# Reshaping a nanobody against a bacterial SRPBCC family protein

The starting design was a nanobody that sat across a helix, several strands and the nearby loops of a bacterial SRPBCC family protein. All structures and binding effects described here were computed, and none were measured.

Target: MRTIPYLKNTVILQYIINTPFKVDKVFDFFIDDNFSKYYSKIAKGHDYFFLRAGKRIEVGSIIDCEESAGNQSIRHEYHVSDIIRNERIAYFSKPSYMKIKLPWKVIDTISNTYVYYDFESIHSESSNIRLTIGIQFSSKYEKIFSVFFGGMIPWKNHCKEEMEGLKRVLVDTL

Starting nanobody: DVQLVESGGGLVQPGGSLRLSCAASESLSSIDQMAWYRQGPGEQRELVAVISSKGKGFYADSVKGRFTISRDNAKNMVYLLMSNLRPEDTAVYYCNRAQRDPWGQGTQVTVSS

Computed backbone of the complex, before any changes:
């Protein structure tokens, strides 16, 4: 699988699944925008994931997304930055407000989110998919605060849930 | 395939309101997200609004604050309430599930004095 670029002030979350499908079938599931169709079935915190234009994901595609994990929610405007056939789909968000619900108030933090789906053929009939989520903070202080107060635990669990849910959807649809 | 039938379009003066309806042939409770699109003369079909099965909405910048998308899963209906209509809102309006074929015939909205 391809390496993830270094990202300053970023928390990295990763999860890998194995699928009983050829890499090209799994890759085309994403490119044909099937992820949008099943988004809320993949994980509890998924509200929408919507391609603004066209029927296929391309470099420069814009995707609107809203999701939550634990006491946190975020709206993303994702821009598809890289597509490498059967190897990588990558997108990044514009700066977004992460809303954090506390018992006495709601606070906001600003972050960028980087998403990498990396694919590899394991045998002629199976493949691995790795999700990498990079949550980039505007400062080192905000990153440390988020980690120290356990703010990343819900997103780590969400990453796992998302990938396990994706595997179920692939088995049900392919 | 889900069959979708749009209705409620018409001629309206600027500043007026319309409510569009979308009837689905299957239970909407099995459908994650629904959207309204529009296509003006000589233009590509563009996204107007999305509603998730959880009731969360997304709106194009051009319609924020003026349009409201809603769904009634019990009646298998999706709605678009359009307020403060402008001439540039003139288009054929379609509902769809994430840009999937087949599309319905749509419903014409014309905003003209």
């Amino acid at each position: 699988m391809r390496t993830i670029p270094y990202l300053k002030n970023t928390v990295i979350l990763q999860y890998i699944i194995n699928t009983p499908f050829k890499v090209d079938k799994v890759f085309d599931f994403f490119i044909d925008d099937n992820f949008s169709k099943y988004y809320s079935k993949i994980a509890k915190g998924h509200d929408y994931f919507f391609l603004r234009a066209g029927k296929r994901i391309e470099v420069g595609s814009i995707i609107d997304c809203e999701e939550s994990a634990g006491n946190q929610s975020i709206r993303h405007e994702y821009h598809v930055s890289d597509i490498i056939r059967n190897e990588r789909i990558a997108y990044f968000s514009k700066p977004s407000y992460m809303k954090i619900k506390l018992p006495w108030k709601v606070i906001d933090t600003i972050s960028n989110t980087y998403v990498y789906y990396d694919f590899e053929s394991i045998h002629s009939e199976s493949s691995n998919i790795r999700l990498t989520i990079g949550i980039q903070f505007s400062s080192k202080y905000e990153k440390i605060f988020s980690v120290f107060f356990g703010g990343m635990i819900p997103w780590k669990n969400h990453c796992k849930e998302e990938m396990e849910g994706l595997k179920r959807v692939l088995v049900d649809t392919l | 395939d889900v069959q979708l039938v749009e209705s409620g379009g018409g001629l309206v003066q600027p500043g007026g309101s319309l409510r569009l309806s979308c009837a689905a042939s299957e239970s909407l409770s099995s459908i994650d997200q629904m959207a309204w699109y529009r296509q003006g003369p000589g233009e590509q079909r563009e996204l107007v609004a999305v509603i998730s099965s959880k009731g969360k909405g997304f709106y194009a910048d051009s319609v924020k604050g003026r349009f409201t998308i809603s769904r009634d899963n019990a009646k298998n209906m999706v709605y678009l309430l359009m307020s403060n209509l402008r001439p540039e809102d003139t288009a054929v309006y379609y509902c769809n599930r994430a840009q999937r074929d087949p599309w319905g015939q749509g419903t014409q909205v014309t905003v003209s004095s």

Numbering runs sequentially along each chain, without an antibody scheme. The nanobody's first binding loop, CDR1, reached the target's helix at Ser40. CDR2 lay along target Asp47 and Tyr48, while CDR3 reached target Lys55. Several binder side chains, including some from the framework, gathered around target Phe50.

Each variant was compared with the parent sequence, meaning the best design up to that point.

## Serine 53 to valine and aspartate 101 to glutamate

Binder Ser53 grazed target Ser40, and Asp101 formed a salt bridge with target Lys55. The pair of swaps was predicted to be tolerated, and the parent sequence stayed. Both new residues kept the old contacts, which probably explains the similar result.

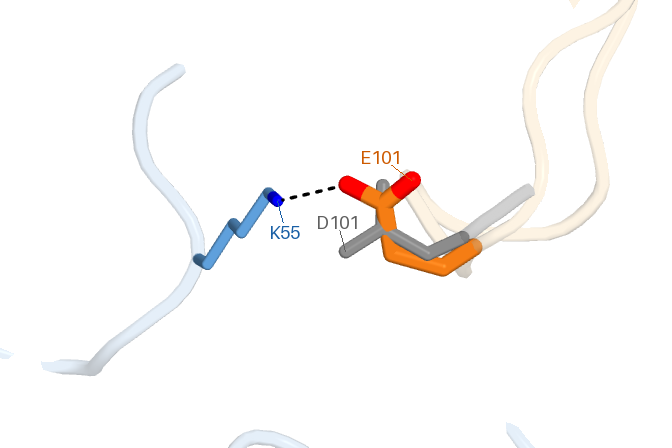
Aspartate 101 to glutamate beside target Lys55, with the old side chain gray, the new one orange and the target blue. Throughout, dashed lines are the polar contacts of just the one model drawn; only those that persist from model to model count as bonds in the text.

## Aspartate 101 to glutamate

This variant changed only the binder's partner for target Lys55. Alone, the swap was predicted to impair binding, and the nanobody could not be placed reliably. Valine 53 may have compensated for the longer acid in the previous variant, but the contacts do not show how.

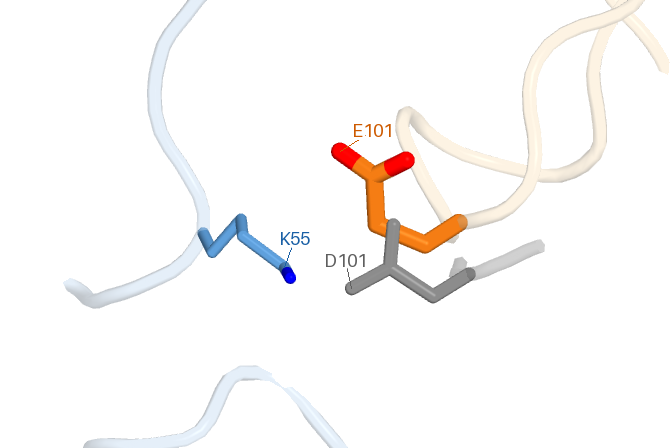
Aspartate 101 to glutamate, with target Lys55.

## Aspartate 32 to leucine and glycine 57 to aspartate

Binder Asp32 hydrogen bonded to target Ser40, and the backbone of Gly57 to target Arg75. The variant was inferior by the score, with an uncertain pose. Leucine's side chain cannot hydrogen bond, a plausible cost, although either swap could have been responsible.

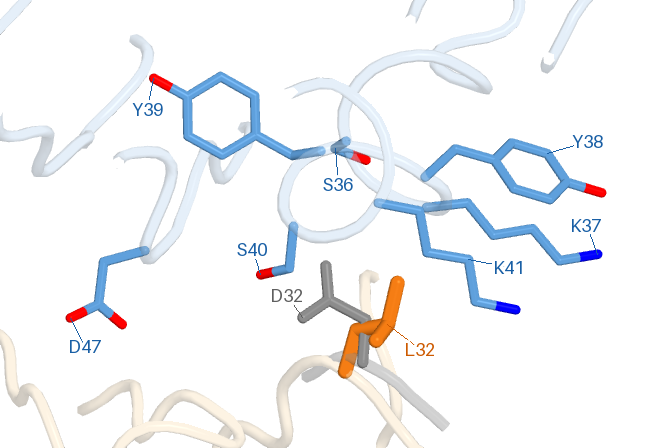
Aspartate 32 to leucine near target Ser36 through Lys41.

## Aspartate 32 to serine and valine 50 to leucine

Asp32 held target Ser40, while binder Val50 rested against target Phe50. These swaps were expected to reduce affinity. No dependable pose emerged, so a serine too short to reach or a leucine too bulky to fit remains a guess.

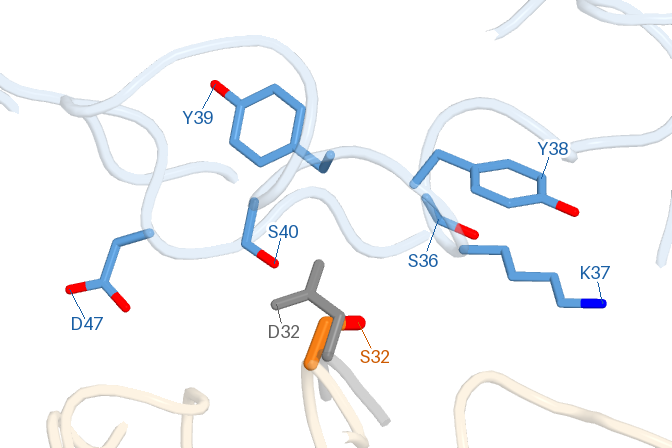
Aspartate 32 to serine near target Ser36 through Ser40.

## Phenylalanine 58 to tryptophan

In CDR2, Phe58 lay against target Tyr48 and Asp64. Tryptophan was predicted to improve binding greatly, and it entered the parent sequence.

The larger ring kept both contacts, reached target Phe50 and Arg52, and hydrogen bonded to Asp64. Tryptophan offers a broad aromatic face and a ring NH that phenylalanine lacks. Together these probably outweighed the contact that binder Ala35 and Tyr37 lost with target Phe50.

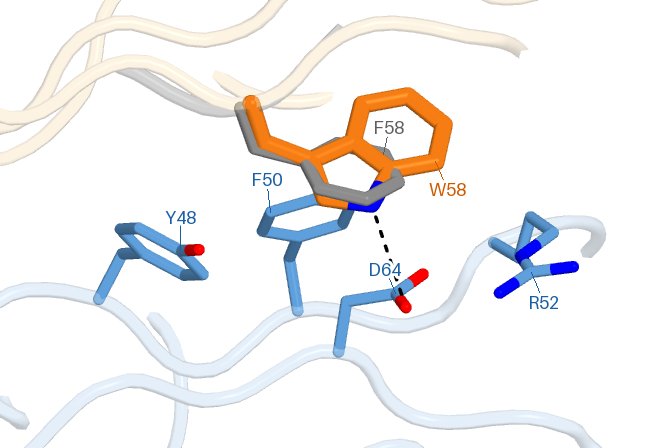
Phenylalanine 58 to tryptophan among target Tyr48, Phe50, Arg52 and Asp64.

## Lysine 54 to glutamine and lysine 56 to tyrosine

Binder Lys54 hydrogen bonded to the target backbone at Lys44 and His46. Its CDR2 neighbor Lys56 lay across target Asp47 and Tyr48 and paired with Glu66. Replacing both was predicted to be severely damaging, and left the pose unresolved. Removing positive charge beside an acidic patch is a likely cause, though the two effects cannot be separated.

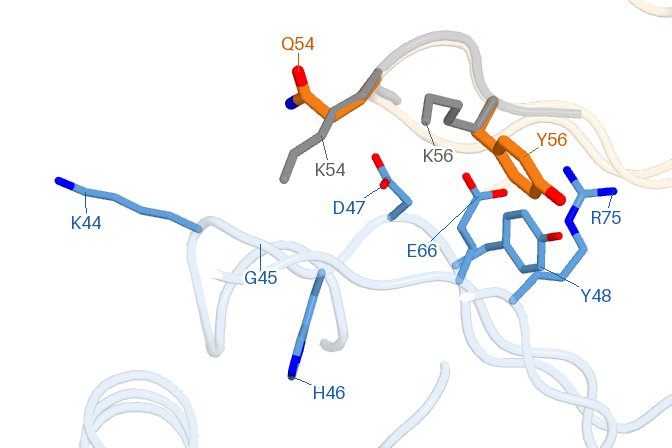
Lysine 54 to glutamine and lysine 56 to tyrosine, overlaid on the earlier pose near target Lys44, His46, Asp47, Tyr48 and Glu66.

## Arginine 100 to lysine

Arg100 in CDR3 leaned on target Lys37. The swap was predicted to be tolerated, but was not carried forward. Lysine put its positive charge near that of Lys37, and binder Asp32 lost its packing against target Ser40, apparently at little cost.

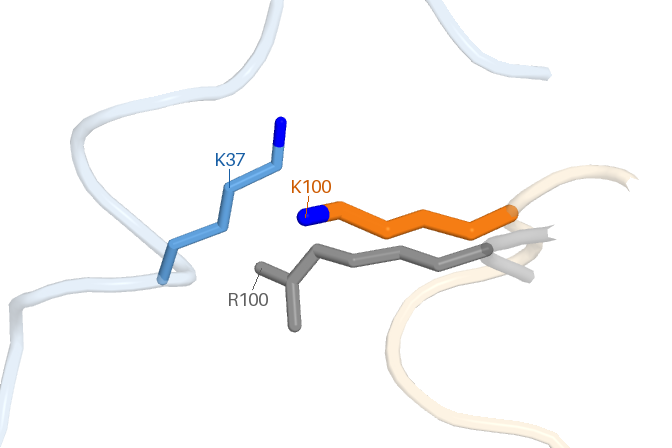
Arginine 100 to lysine beside target Lys37.

## Tryptophan 58 to proline

Binder Trp58 spanned target Tyr48, Phe50, Arg52 and Asp64. Proline was expected to reduce affinity. It still touched Tyr48 and Asp64 but gave up the other two and the hydrogen bond, supporting the idea that tryptophan's reach and ring NH mattered.

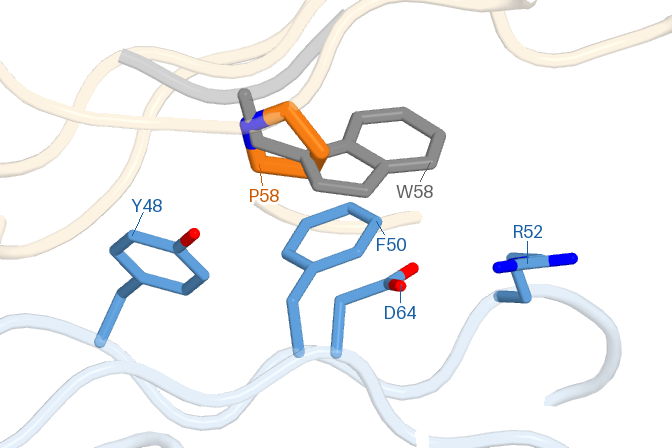
Tryptophan 58 to proline, with target Tyr48, Phe50, Arg52 and Asp64.

## Aspartate 32 to histidine and serine 53 to alanine

Both binder residues met target Ser40, Asp32 through hydrogen bonds and Ser53 only lightly. The combination was predicted to impair binding. His32 still bonded to the Ser40 side chain and now touched target Lys41, while Ala53 had no lasting contact. Losing the bond to the Ser40 backbone may have contributed.

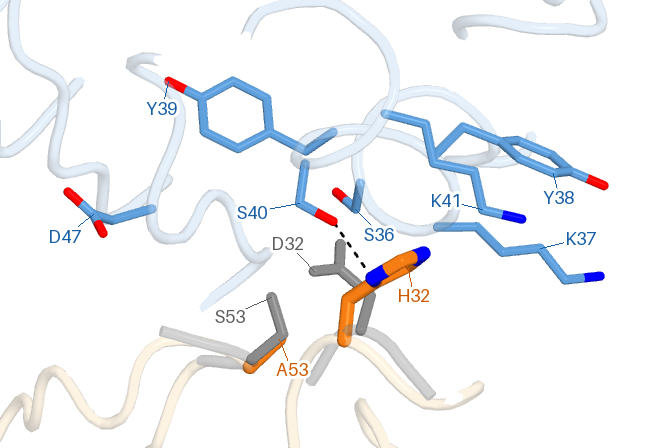
Aspartate 32 to histidine and serine 53 to alanine near target Ser40 and Lys41.

## Aspartate 32 to threonine and glutamine 99 to asparagine

Asp32 bonded to target Ser40, and Gln99 in CDR3 to the backbone of target Gly54. This variant was predicted to be advantageous, and both swaps joined Trp58 in the parent sequence.

Thr32 hydrogen bonded to target Ser40 and the Lys37 backbone. Asn99 kept the Gly54 bond and settled against target Lys55. Binder Arg100 also gained a salt bridge to target Asp33 and a hydrogen bond to Ser36. The compact polar residues may have let both loops seat more closely, but neither can take the credit alone.

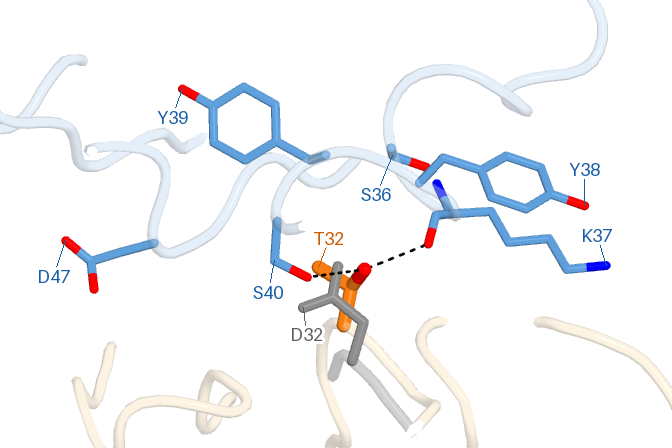
Aspartate 32 to threonine beside target Lys37 and Ser40.

## Serine 52 to isoleucine

Ser52 in CDR2 was tucked against target Asp47 and Tyr48. Isoleucine was predicted to impair binding sharply, and no clear binding mode was found. A branched, nonpolar side chain may have been too large for the space.

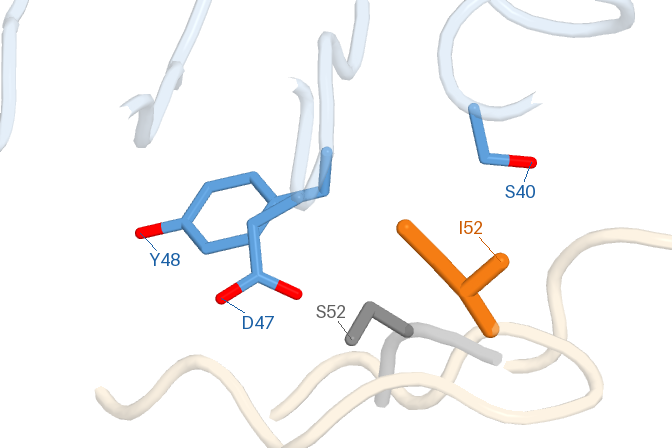
Serine 52 to isoleucine near target Ser40, Asp47 and Tyr48.

## Serine 52 to arginine

The same serine, beside target Asp47 and Tyr48, next became a long, positively charged residue. This variant was far inferior by the score, again without a trustworthy pose. Since arginine fared badly even beside an acid, crowding is the simplest inference for both swaps.

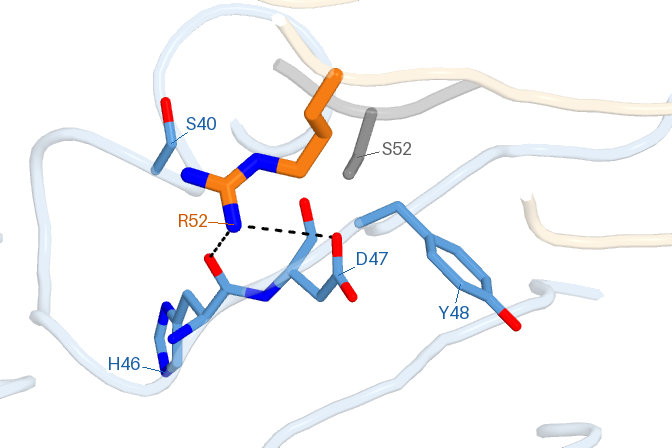
Serine 52 to arginine near target Ser40, His46, Asp47 and Tyr48.

## Threonine 32 to asparagine and lysine 56 to arginine

Binder Thr32 bonded to target Lys37 and Ser40, and Lys56 paired with target Glu66. The swaps were predicted to be damaging. Asn32 found a different set of hydrogen bonds on the helix. Arg56 kept the salt bridge but came close to target Arg75, where repulsion may have played a part.

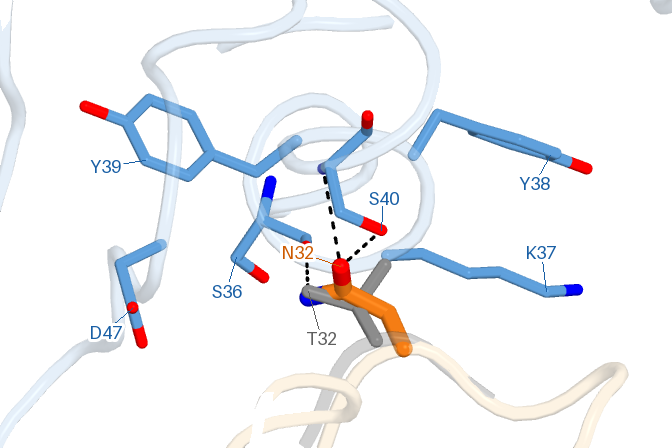
Threonine 32 to asparagine beside target Ser36, Lys37 and Ser40.

## Serine 29 to alanine and lysine 56 to arginine

Ser29 in CDR1 had no persistent target contact, whereas Lys56 touched target Asp47, Tyr48 and Glu66. This pairing was expected to reduce affinity substantially.

Ala29 stayed clear of the target, and Arg56 formed salt bridges with both acids. However, binder Asn99 lost its contact with target Lys55, and Arg100 its salt bridge with target Asp33. A local gain may have come at the expense of CDR3's fit.

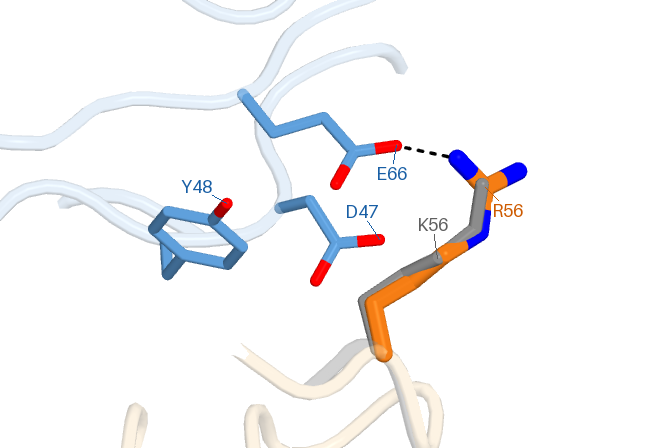
Lysine 56 to arginine among target Asp47, Tyr48 and Glu66.

## Serine 29 to alanine and glycine 57 to threonine

Binder Ser29 lacked a regular partner, and Gly57 bonded through its backbone to target Arg75. These swaps were expected to enhance affinity, and both entered the parent sequence.

The contacts were unchanged and do not explain the gain. Threonine might have steadied CDR2, being less flexible than glycine, but it was never tested alone.

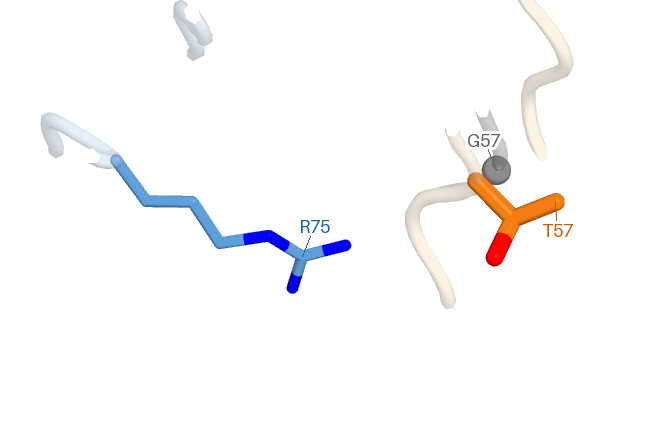
Glycine 57 to threonine beside target Arg75.

## Threonine 32 to asparagine and lysine 56 to arginine, revisited

In the updated parent sequence, Thr32 bonded to target Lys37 and Ser40, and Lys56 still paired with target Glu66. The variant was inferior by the score. Asn32 traded its hydrogen bonds with the helix for one to the target Asp47 backbone. Arg56 kept its salt bridge, this time without approaching Arg75, so that repulsion cannot explain every result with arginine.

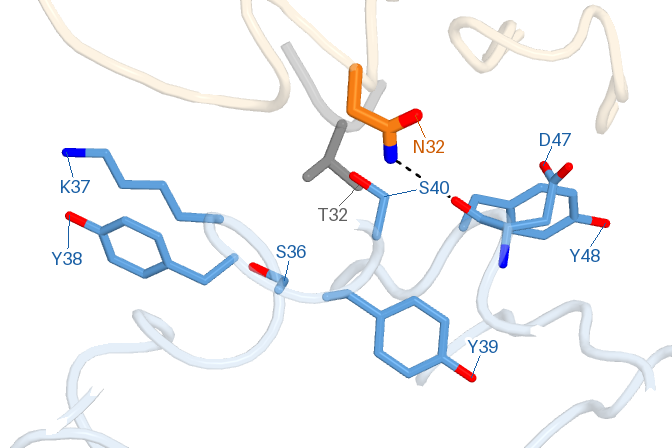
Threonine 32 to asparagine near target Lys37, Ser40 and Asp47.

## The resulting design and what the target favors

The best design carried Ala29, Thr32, Thr57, Trp58 and Asn99. It was predicted to bind far better than the start, with a confidently modelled interface.

Final nanobody: DVQLVESGGGLVQPGGSLRLSCAASESLASITQMAWYRQGPGEQRELVAVISSKGKTWYADSVKGRFTISRDNAKNMVYLLMSNLRPEDTAVYYCNRANRDPWGQGTQVTVSS

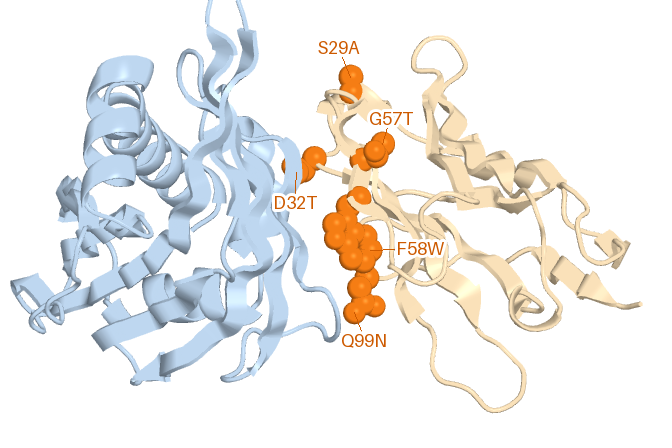
The final complex, with the target pale blue, the binder pale orange and the side chains that differ from the start as orange spheres.

The predictions most clearly favor tryptophan at binder position 58, where a large aromatic ring covers target Tyr48, Phe50 and Arg52 and hydrogen bonds to Asp64. Elsewhere in CDR2, they favor a small serine at 52 and lysines at 54 and 56, facing the target's backbone and Glu66 respectively. Position 57 meets target Arg75 through its backbone, and threonine there was favored together with Ala29.

Compact polar residues were favored as a pair at binder positions 32 and 99, with threonine against the target helix and asparagine by target Gly54. The modelled interface also uses a positive residue at 100 near target Asp33 and an aspartate at 101 for target Lys55.

The predictions argue against bulk at binder position 52, proline at 58, glutamate alone at 101, and removing Lys54 and Lys56 together. Arginine at 56 also deserves caution: although never tested alone, it appeared only in variants that fell behind, even with its salt bridge intact.